Scientist: The target is a DUF177 domain-containing protein from Actinomycetota.

Target sequence: MARLLAFNAAELLRRPGTERLLDCTLTAAELGLADNRFTPDDAIEVHLRLESLNDGIVVVGSISVPWHGQCRRCLKPLAEVAVCDVDELYQTVVTNPEAFEIVDNQLDLSPMARELALLDAPDSPLCRPDCAGLCPVCGADSNQVLCGCAAPVVASQWAVLDQLKEQLGGNEI

Starting binder sequence: QTYRELKRLYRAFRALLRRIFEEAIREARRNGRPGDARRIDREYDRYMEALEELFERARREHRRRRQ

Predicted starting complex, target first:
């Protein structure tokens, strides 16, 4: 993994109340984004402010992450930028359960940034919330054309969904 | 539960739902039931909207505490 977002925090921690600005660009590969939503050479823009506390560092700002995919209904290609809001606390002695730990004076922002990118980039995007998708008979884009294909008639149309609902109780998260 | 734990659980559950619904959609298509596939996709939307709403409430509460 690239260490572009890892810093020795000793100097910053020695001077509580000071701040450091971090404005940089790295690739998705350098951040370790190997997910199929990201292209390895895509530029991730990082704009953060690190504010020193007596026993920790507050990290605020934004990370801009390009992502790509297809509408899950009509398969239209999508390419957009997720703007991830950063508001995180790093502590040397963890008293806040939401804080990241600073170990041996090393402040590593990469795991935090990677988690936010994975969170805020869509998994199953739609080109629009009410996308009608493709006709299952002829493949026509139902957002643009009414093809006249006969709608299937299914007497027990909920049977598959009932099976799926039973599967959703799993603890395999 | 901490907000960090909720972020992790949200991602994991989102991924699980996607896998389950995609498999159900593929099975409906294999069985010649494209109407069922469309209905399953619509139900996926409802589950995802509910999940997103729950997570966004947690995100708003976290930001309020950090003010």
């Amino acid at each position: 993994m690239a260490r572009l977002l890892a810093f020795n925090a000793a100097e910053l921690l020695r001077r509580p109340g000071t701040e450091r600005l971090l404005d940089c660009t790295l690739t998705a590969a350098e951040l370790g984004l190997a997910d199929n939503r990201f292209t390895p050479d895509d530029a991730i823009e990082v704009h953060l402010r690190l504010e020193s506390l007596n026993d920790g560092i507050v990290v605020v700002g934004s990370i801009s992450v390009p992502w790509h995919g297809q509408c899950r209904r009509c398969l239209k290609p999508l390419a957009e930028v997720a703007v991830c809001d950063v508001d995180e606390l790093y502590q040397t002695v963890v008293t806040n359960p939401e804080a990241f730990e600073i170990v041996d004076n090393q402040l590593d922002l990469s795991p935090m940034a990677r988690e936010l990118a994975l969170l805020d980039a869509p998994d199953s995007p739609l080109c629009r919330p009410d996308c009608a998708g493709l006709c299952p008979v002829c493949g026509a884009d139902s957002n643009q054309v009414l093809c006249g294909c006969a709608a299937p008639v299914v007497a027990s149309q909920w049977a598959v969904l009932d099976q799926l609902k039973e599967q959703l109780g799993g603890n395999e998260i | 539960q901490t907000y960090r734990e909720l972020k992790r659980l949200y991602r994991a559950f989102r991924a699980l739902l996607r896998r389950i619904f995609e498999e159900a959609i593929r099975e409906a298509r294999r069985n010649g039931r494209p109407g069922d596939a469309r209905r399953i996709d619509r139900e996926y939307d409802r589950y995802m909207e509910a999940l997103e709403e729950l997570f966004e409430r947690a995100r708003r509460e976290h930001r309020r505490r950090r003010q």

Colleague: All structures and outcomes here come from computational prediction, with no experimental check.

Scientist: What does the first trial, R14H+R38N, do to the binder?

Colleague: It is predicted to be highly deleterious, leaving no reliable bound structure. In the starting binder, R14 on helix 1 forms a salt bridge with target D123 and hydrogen-bonds to the backbone of L118 and L119, while R38 on helix 2 rests on target P136. Both replacements lack arginine's reach and fixed charge, but their effects cannot be separated.

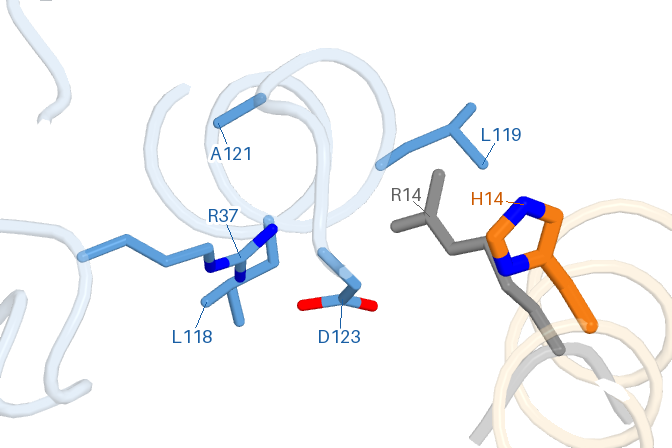
R14H is shown near target R37, L118, L119, A121 and D123, with the old side chain gray, the new one orange and target residues blue. Only one of the repeated predictions is pictured each time, with dashes for its possible hydrogen bonds; the description keeps to bonds found in a majority of the models.

Scientist: And R11L, in helix 1?

Colleague: It is predicted to be neutral, so the starting design remains the current lead. Leucine lies against target L118 and L119 just as arginine does, which suggests that this contact needs no charge.

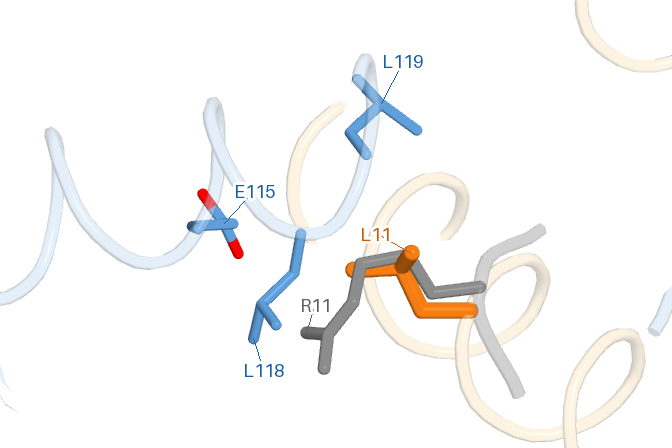
R11L is shown with target E115, L118 and L119.

Scientist: What about L16I, on the same helix?

Colleague: Predicted binding is essentially unchanged, and the substitution is not kept. Neither of these similar hydrophobic side chains makes lasting contact with the target.

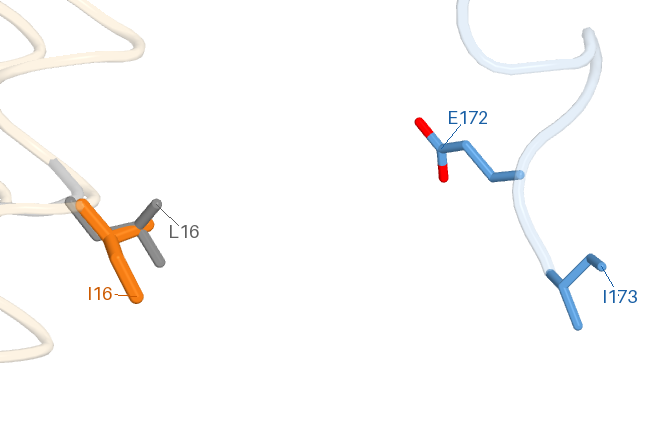
L16I is shown with target E172 and I173.

Scientist: How does H62Y fare, near the end of helix 2?

Colleague: The modelled interaction gets stronger, making this the current lead. Histidine only grazes target E98, whereas the larger tyrosine ring settles against it. The binder also shifts, bringing its K7 against target E115 and its R18 into a salt bridge with target D123, so the benefit may extend beyond the ring itself.

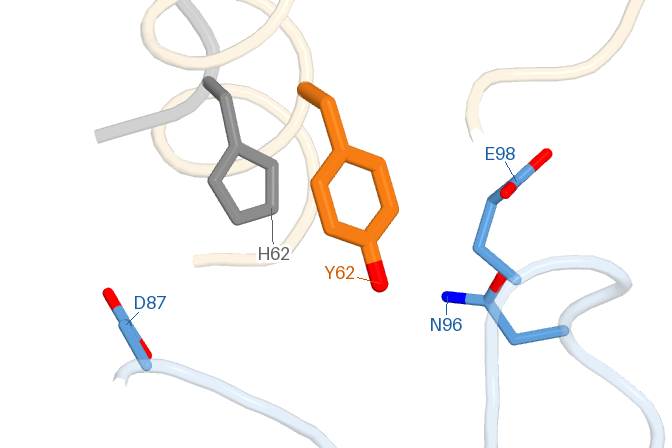
H62Y is shown with target D87, N96 and E98.

Scientist: Next is R29Y+F55V, one substitution in each helix.

Colleague: Predicted binding is weaker, and both are dropped. Binder Y29 reaches target P136, which arginine does not, but V55 loses the phenylalanine's contact with target L119. Valine is probably too short to cover that leucine, though the pair does not show which substitution is responsible.

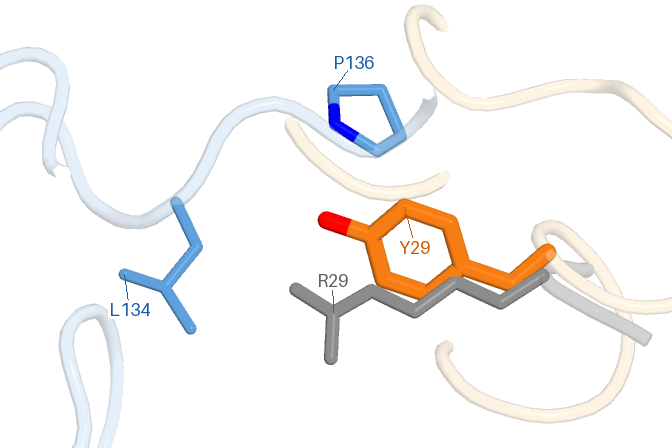
R29Y is shown with target L134 and P136.

Scientist: What does R29Y do alone?

Colleague: It is predicted to be harmful too, so the previous setback need not come from F55V. Here neither arginine nor tyrosine holds a contact with the target. Farther away, binder K7 trades its packing on target E115 for a salt bridge with E88, but the contacts offer no clear explanation.

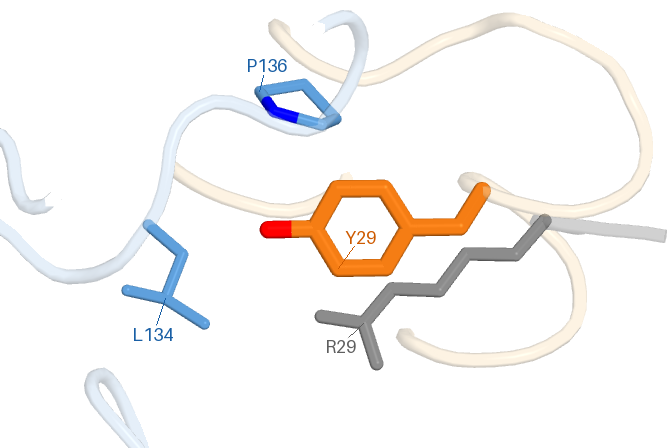
R29Y is shown beside target L134 and P136.

Scientist: And the pair R11F+R63T?

Colleague: The modelled interaction gets much weaker, with no dependable placement of the binder. In the current lead, R11 lies on target L118 and L119, while R63 on helix 2 touches target D87 and hydrogen-bonds to the backbone of D85. The phenyl ring may be too bulky, or threonine too short; either could account for it.

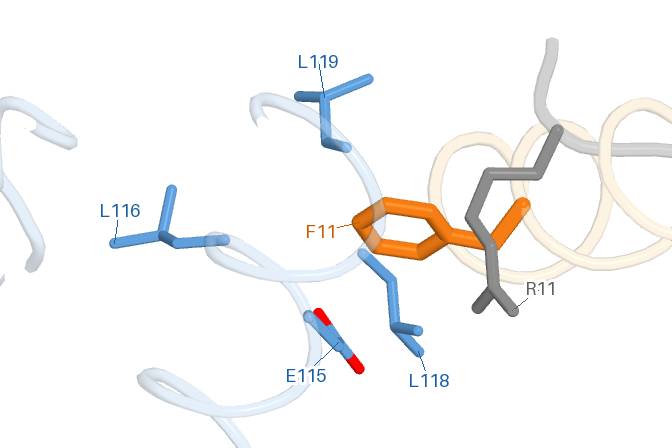
R11F is shown with target E115, L116, L118 and L119.

Scientist: What happens with K7R+A37V?

Colleague: This variant is predicted to bind more tightly and becomes the current lead. Binder K7 pairs with target E115, but arginine's broad charged tip bridges both E88 and E115 while its stem stays on L119. On helix 2, valine reaches target P136, where alanine has no steady contact. The binder repositions, and its R4 and R8 also pair with E115. Both substitutions plausibly help, and neither is tested alone.

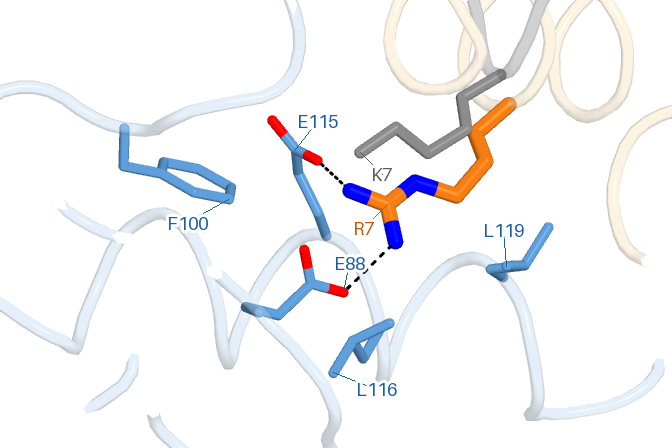
K7R is shown with target E88, F100, E115, L116 and L119.

Scientist: How about R18Q+D41Q?

Colleague: Predicted binding is far weaker, and the binder moves. Its Q18 still touches target D123, with a backbone hydrogen bond replacing the salt bridge. On helix 2, D41 pairs with target R72 and R73, whereas Q41 only brushes R72. Removing the acid from that basic patch is a plausible cause, though the two substitutions are confounded.

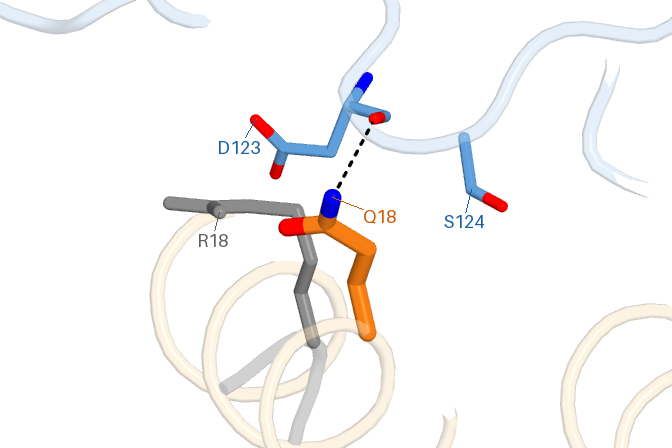
R18Q is shown with target D123 and S124.

Scientist: The next trial is Y3R+P34L, near the start of each helix.

Colleague: It is predicted to be strongly deleterious. Binder R3 keeps the backbone hydrogen bond to target E98 and adds a salt bridge with E88 and a hydrogen bond to the backbone of D87. L34 retains proline's contact with target P136 but loses V137. As the binder shifts, its R4 loses a backbone hydrogen bond to E98 and its R7 lets go of E115, so the new contacts may come at the expense of established ones.

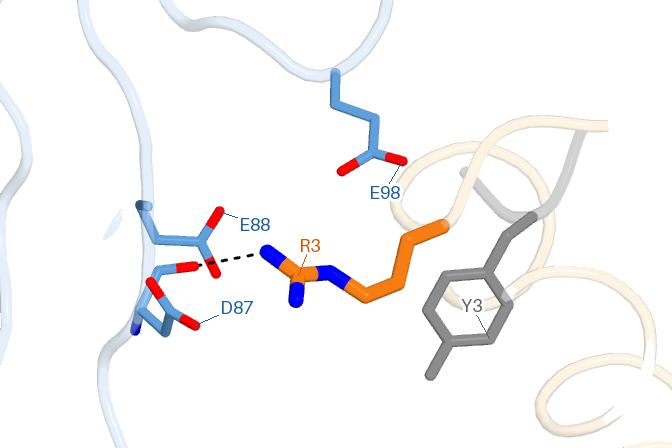
Y3R is shown with target D87, E88 and E98, with the old binder overlaid on the new pose.

Scientist: What about R7I by itself?

Colleague: The variant is predicted to bind much more weakly, and no credible complex emerges. Isoleucine might suit target L119, but it cannot replace arginine's salt bridges to E88 and E115. Since lysine also works here, the position appears to need a long, positive side chain.

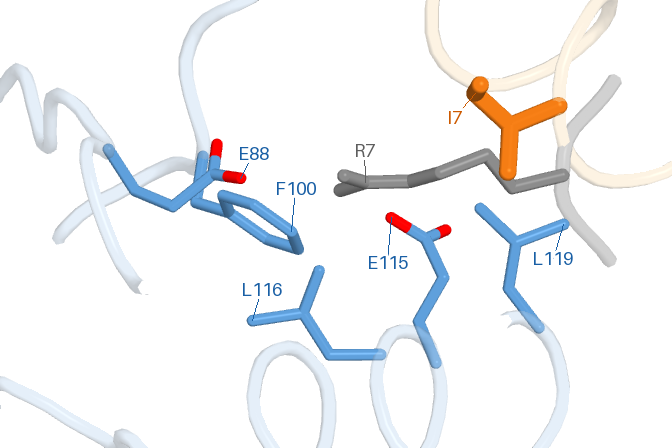
R7I is shown with target E88, F100, E115, L116 and L119.

Scientist: And R4L+F55Y?

Colleague: Together they are predicted to be very harmful. Binder R4 hydrogen-bonds to the backbone of target E98 and A99, lies against E98 and F100, and pairs with E115. Leucine keeps only the F100 contact. Y55 still covers target L119 as phenylalanine does, so R4L is the likelier cause, although it is not isolated.

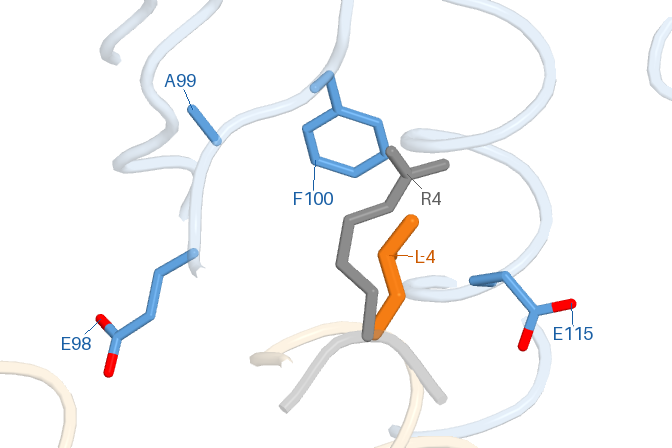
R4L is shown with target E98, A99, F100 and E115.

Scientist: Back on helix 1, what does R18L do?

Colleague: It is predicted to be beneficial and joins the current lead. Leucine gives up the salt bridge to target D123 but still sits against that residue. The contacts don't explain the gain, though leucine's preference for helices could contribute. That salt bridge appears dispensable, which casts more suspicion on D41Q in the earlier pair.

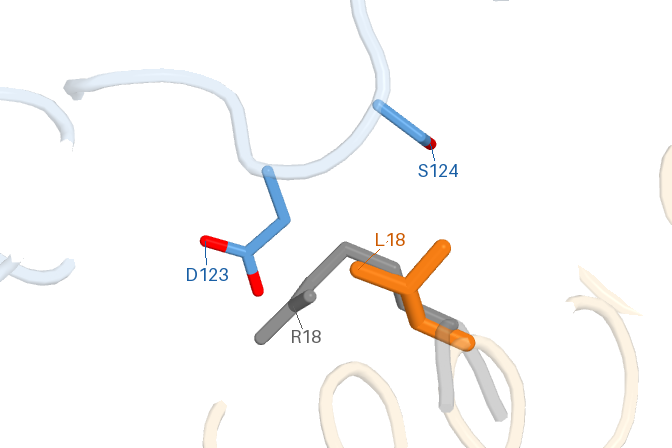
R18L is shown with target D123 and S124.

Scientist: How does Y44H turn out, in the middle of helix 2?

Colleague: The modelled interaction gets weaker. Tyrosine lies against target R72 and S124 and hydrogen-bonds to the serine, while the shorter histidine scarcely reaches S124. The binder shifts, and its L18, F21 and P34 lose contacts with target D123, R72 and P136, respectively. The tyrosine seems to help seat this whole region.

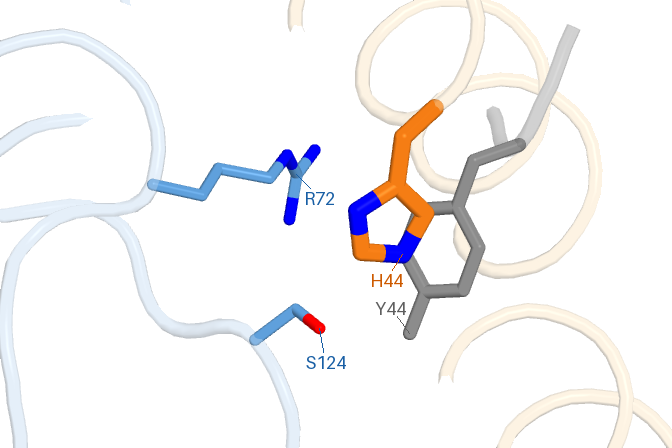
Y44H is shown with target R72 and S124.

Scientist: What does R29Y do on the current lead?

Colleague: This time it is predicted to be harmless, but with no gain it is not kept. Tyrosine makes a contact with target P136 that arginine lacks, while binder R38 leaves P136 and hydrogen-bonds to the backbone of target A132. One contact may simply replace another.

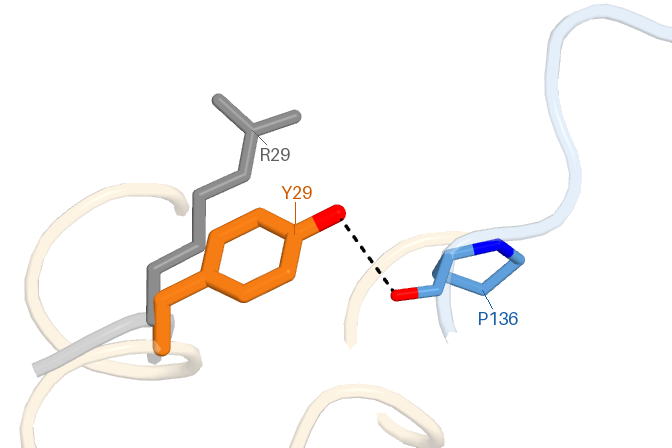
R29Y is shown with target P136.

Scientist: And D45P+F55L, both in helix 2?

Colleague: Predicted binding is drastically weaker, with no trustworthy bound arrangement. Binder D45 pairs with target R72 and R73, and F55 covers target L119. Proline removes the charge and tends to break helices, making it the more obvious suspect, but the smaller leucine could contribute too.

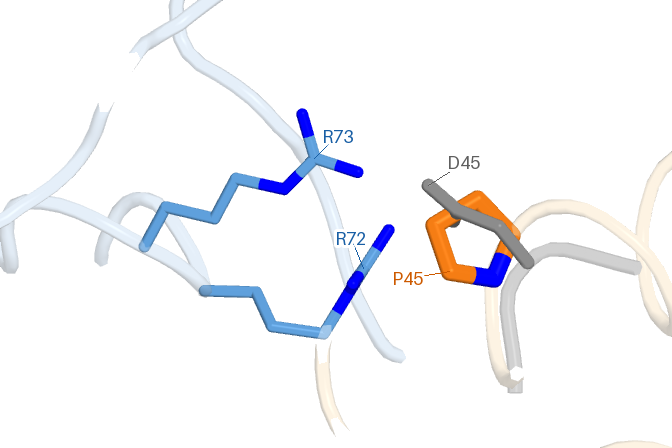
D45P is shown with target R72 and R73, with the variant overlaid on the earlier design's pose.

Scientist: What about R11I?

Colleague: The design is predicted to bind more tightly, and it becomes the current lead. Isoleucine keeps arginine's contacts with target L118 and L119, and binder R8 now packs against target E115. A hydrophobic side chain suits those leucines, yet R11L is neutral in the starting design. Isoleucine's shape or the intervening substitutions may make the difference.

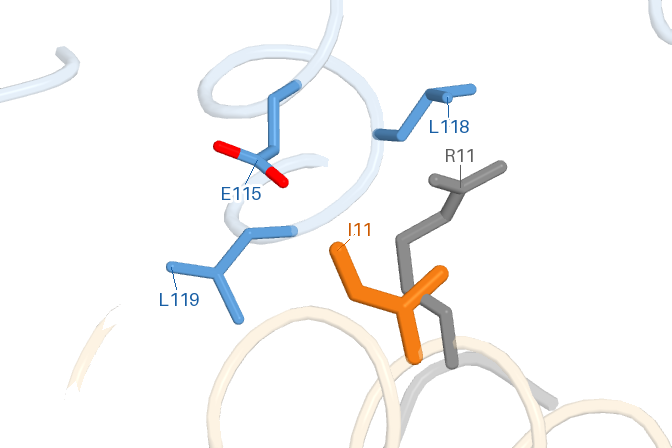
R11I is shown with target E115, L118 and L119.

Scientist: How does Y44H fare in this background?

Colleague: It is predicted to be severely deleterious, and the binder has no well-defined position. As before, histidine probably cannot reproduce tyrosine's packing against target R72 and its hydrogen bond to S124.

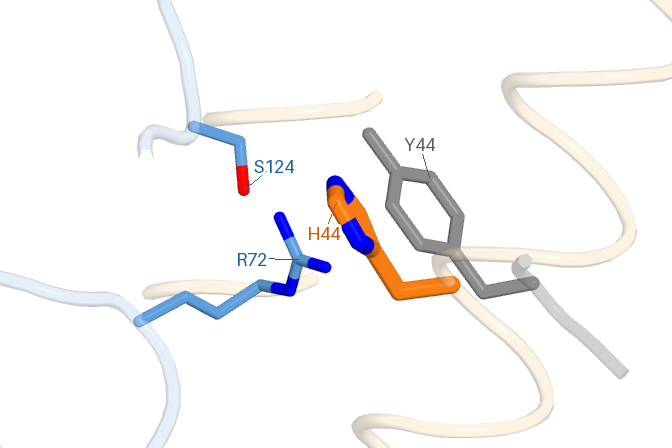
Y44H is shown beside target R72 and S124.

Scientist: And R29Y+P34A?

Colleague: The modelled interaction gets far weaker, leaving no convincing complex, so the current lead stands. Binder R29 has no steady target contact, while P34 rests on target P136. Alanine may weaken that contact or alter the start of helix 2. However, R29Y alone is predicted to be harmful in one background and neutral in another, so P34A cannot take all the blame.

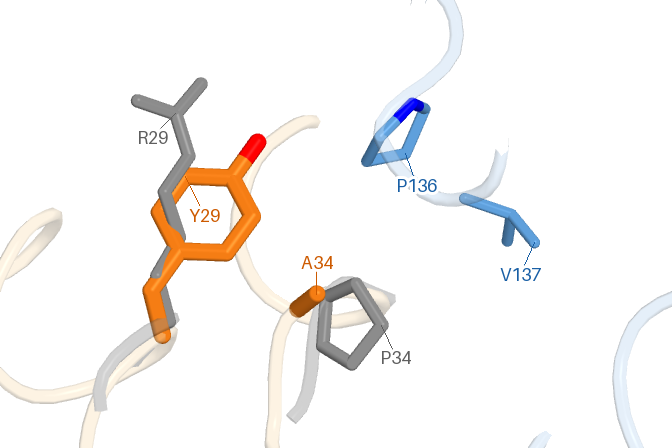
R29Y+P34A is shown with target P136 and V137, with the variant overlaid on the earlier design's pose.

Scientist: Which design is best overall?

Colleague: The one carrying K7R+R11I+R18L+A37V+H62Y. It has a confidently modelled interface and is predicted to bind much more tightly than the starting design.

Final binder sequence: QTYRELRRLYIAFRALLLRIFEEAIREARRNGRPGDVRRIDREYDRYMEALEELFERARREYRRRRQ

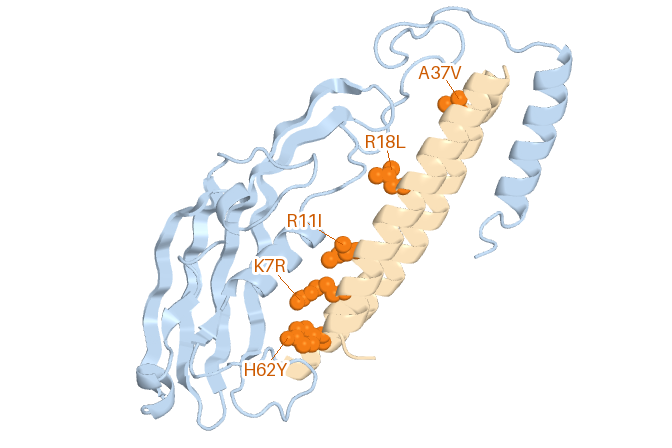
The final complex is shown with the target pale blue, the binder pale orange and side chains that differ from the start as orange spheres.

Scientist: So what does this target want from a binder?

Colleague: The predictions favor matching its charged patches while covering the leucines between them. On binder helix 1, that means arginine at 7 for target E88 and E115, isoleucine at 11 for L118 and L119, and leucine at 18 against D123 and S124. On helix 2, it means tyrosine at 44 against target R72 and S124, and tyrosine at 62 beside D87 and E98.

Paired substitutions give less certain support for binder R4 along the target's E98–F100 loop, R14 at D123 and the neighboring backbone, acids at 41 and 45 facing R72 and R73, P34 against P136, and F55 over L119. Binder V37 arrives in a favorable pair, but its P136 contact does not persist in the final model.

The predictions argue against removing the charge at binder position 7, shortening Y44 to histidine and, more tentatively, neutralizing those acids or putting proline in the middle of helix 2. An extra contact is not enough by itself: tyrosine at 29 can reach target P136, yet never improves predicted binding.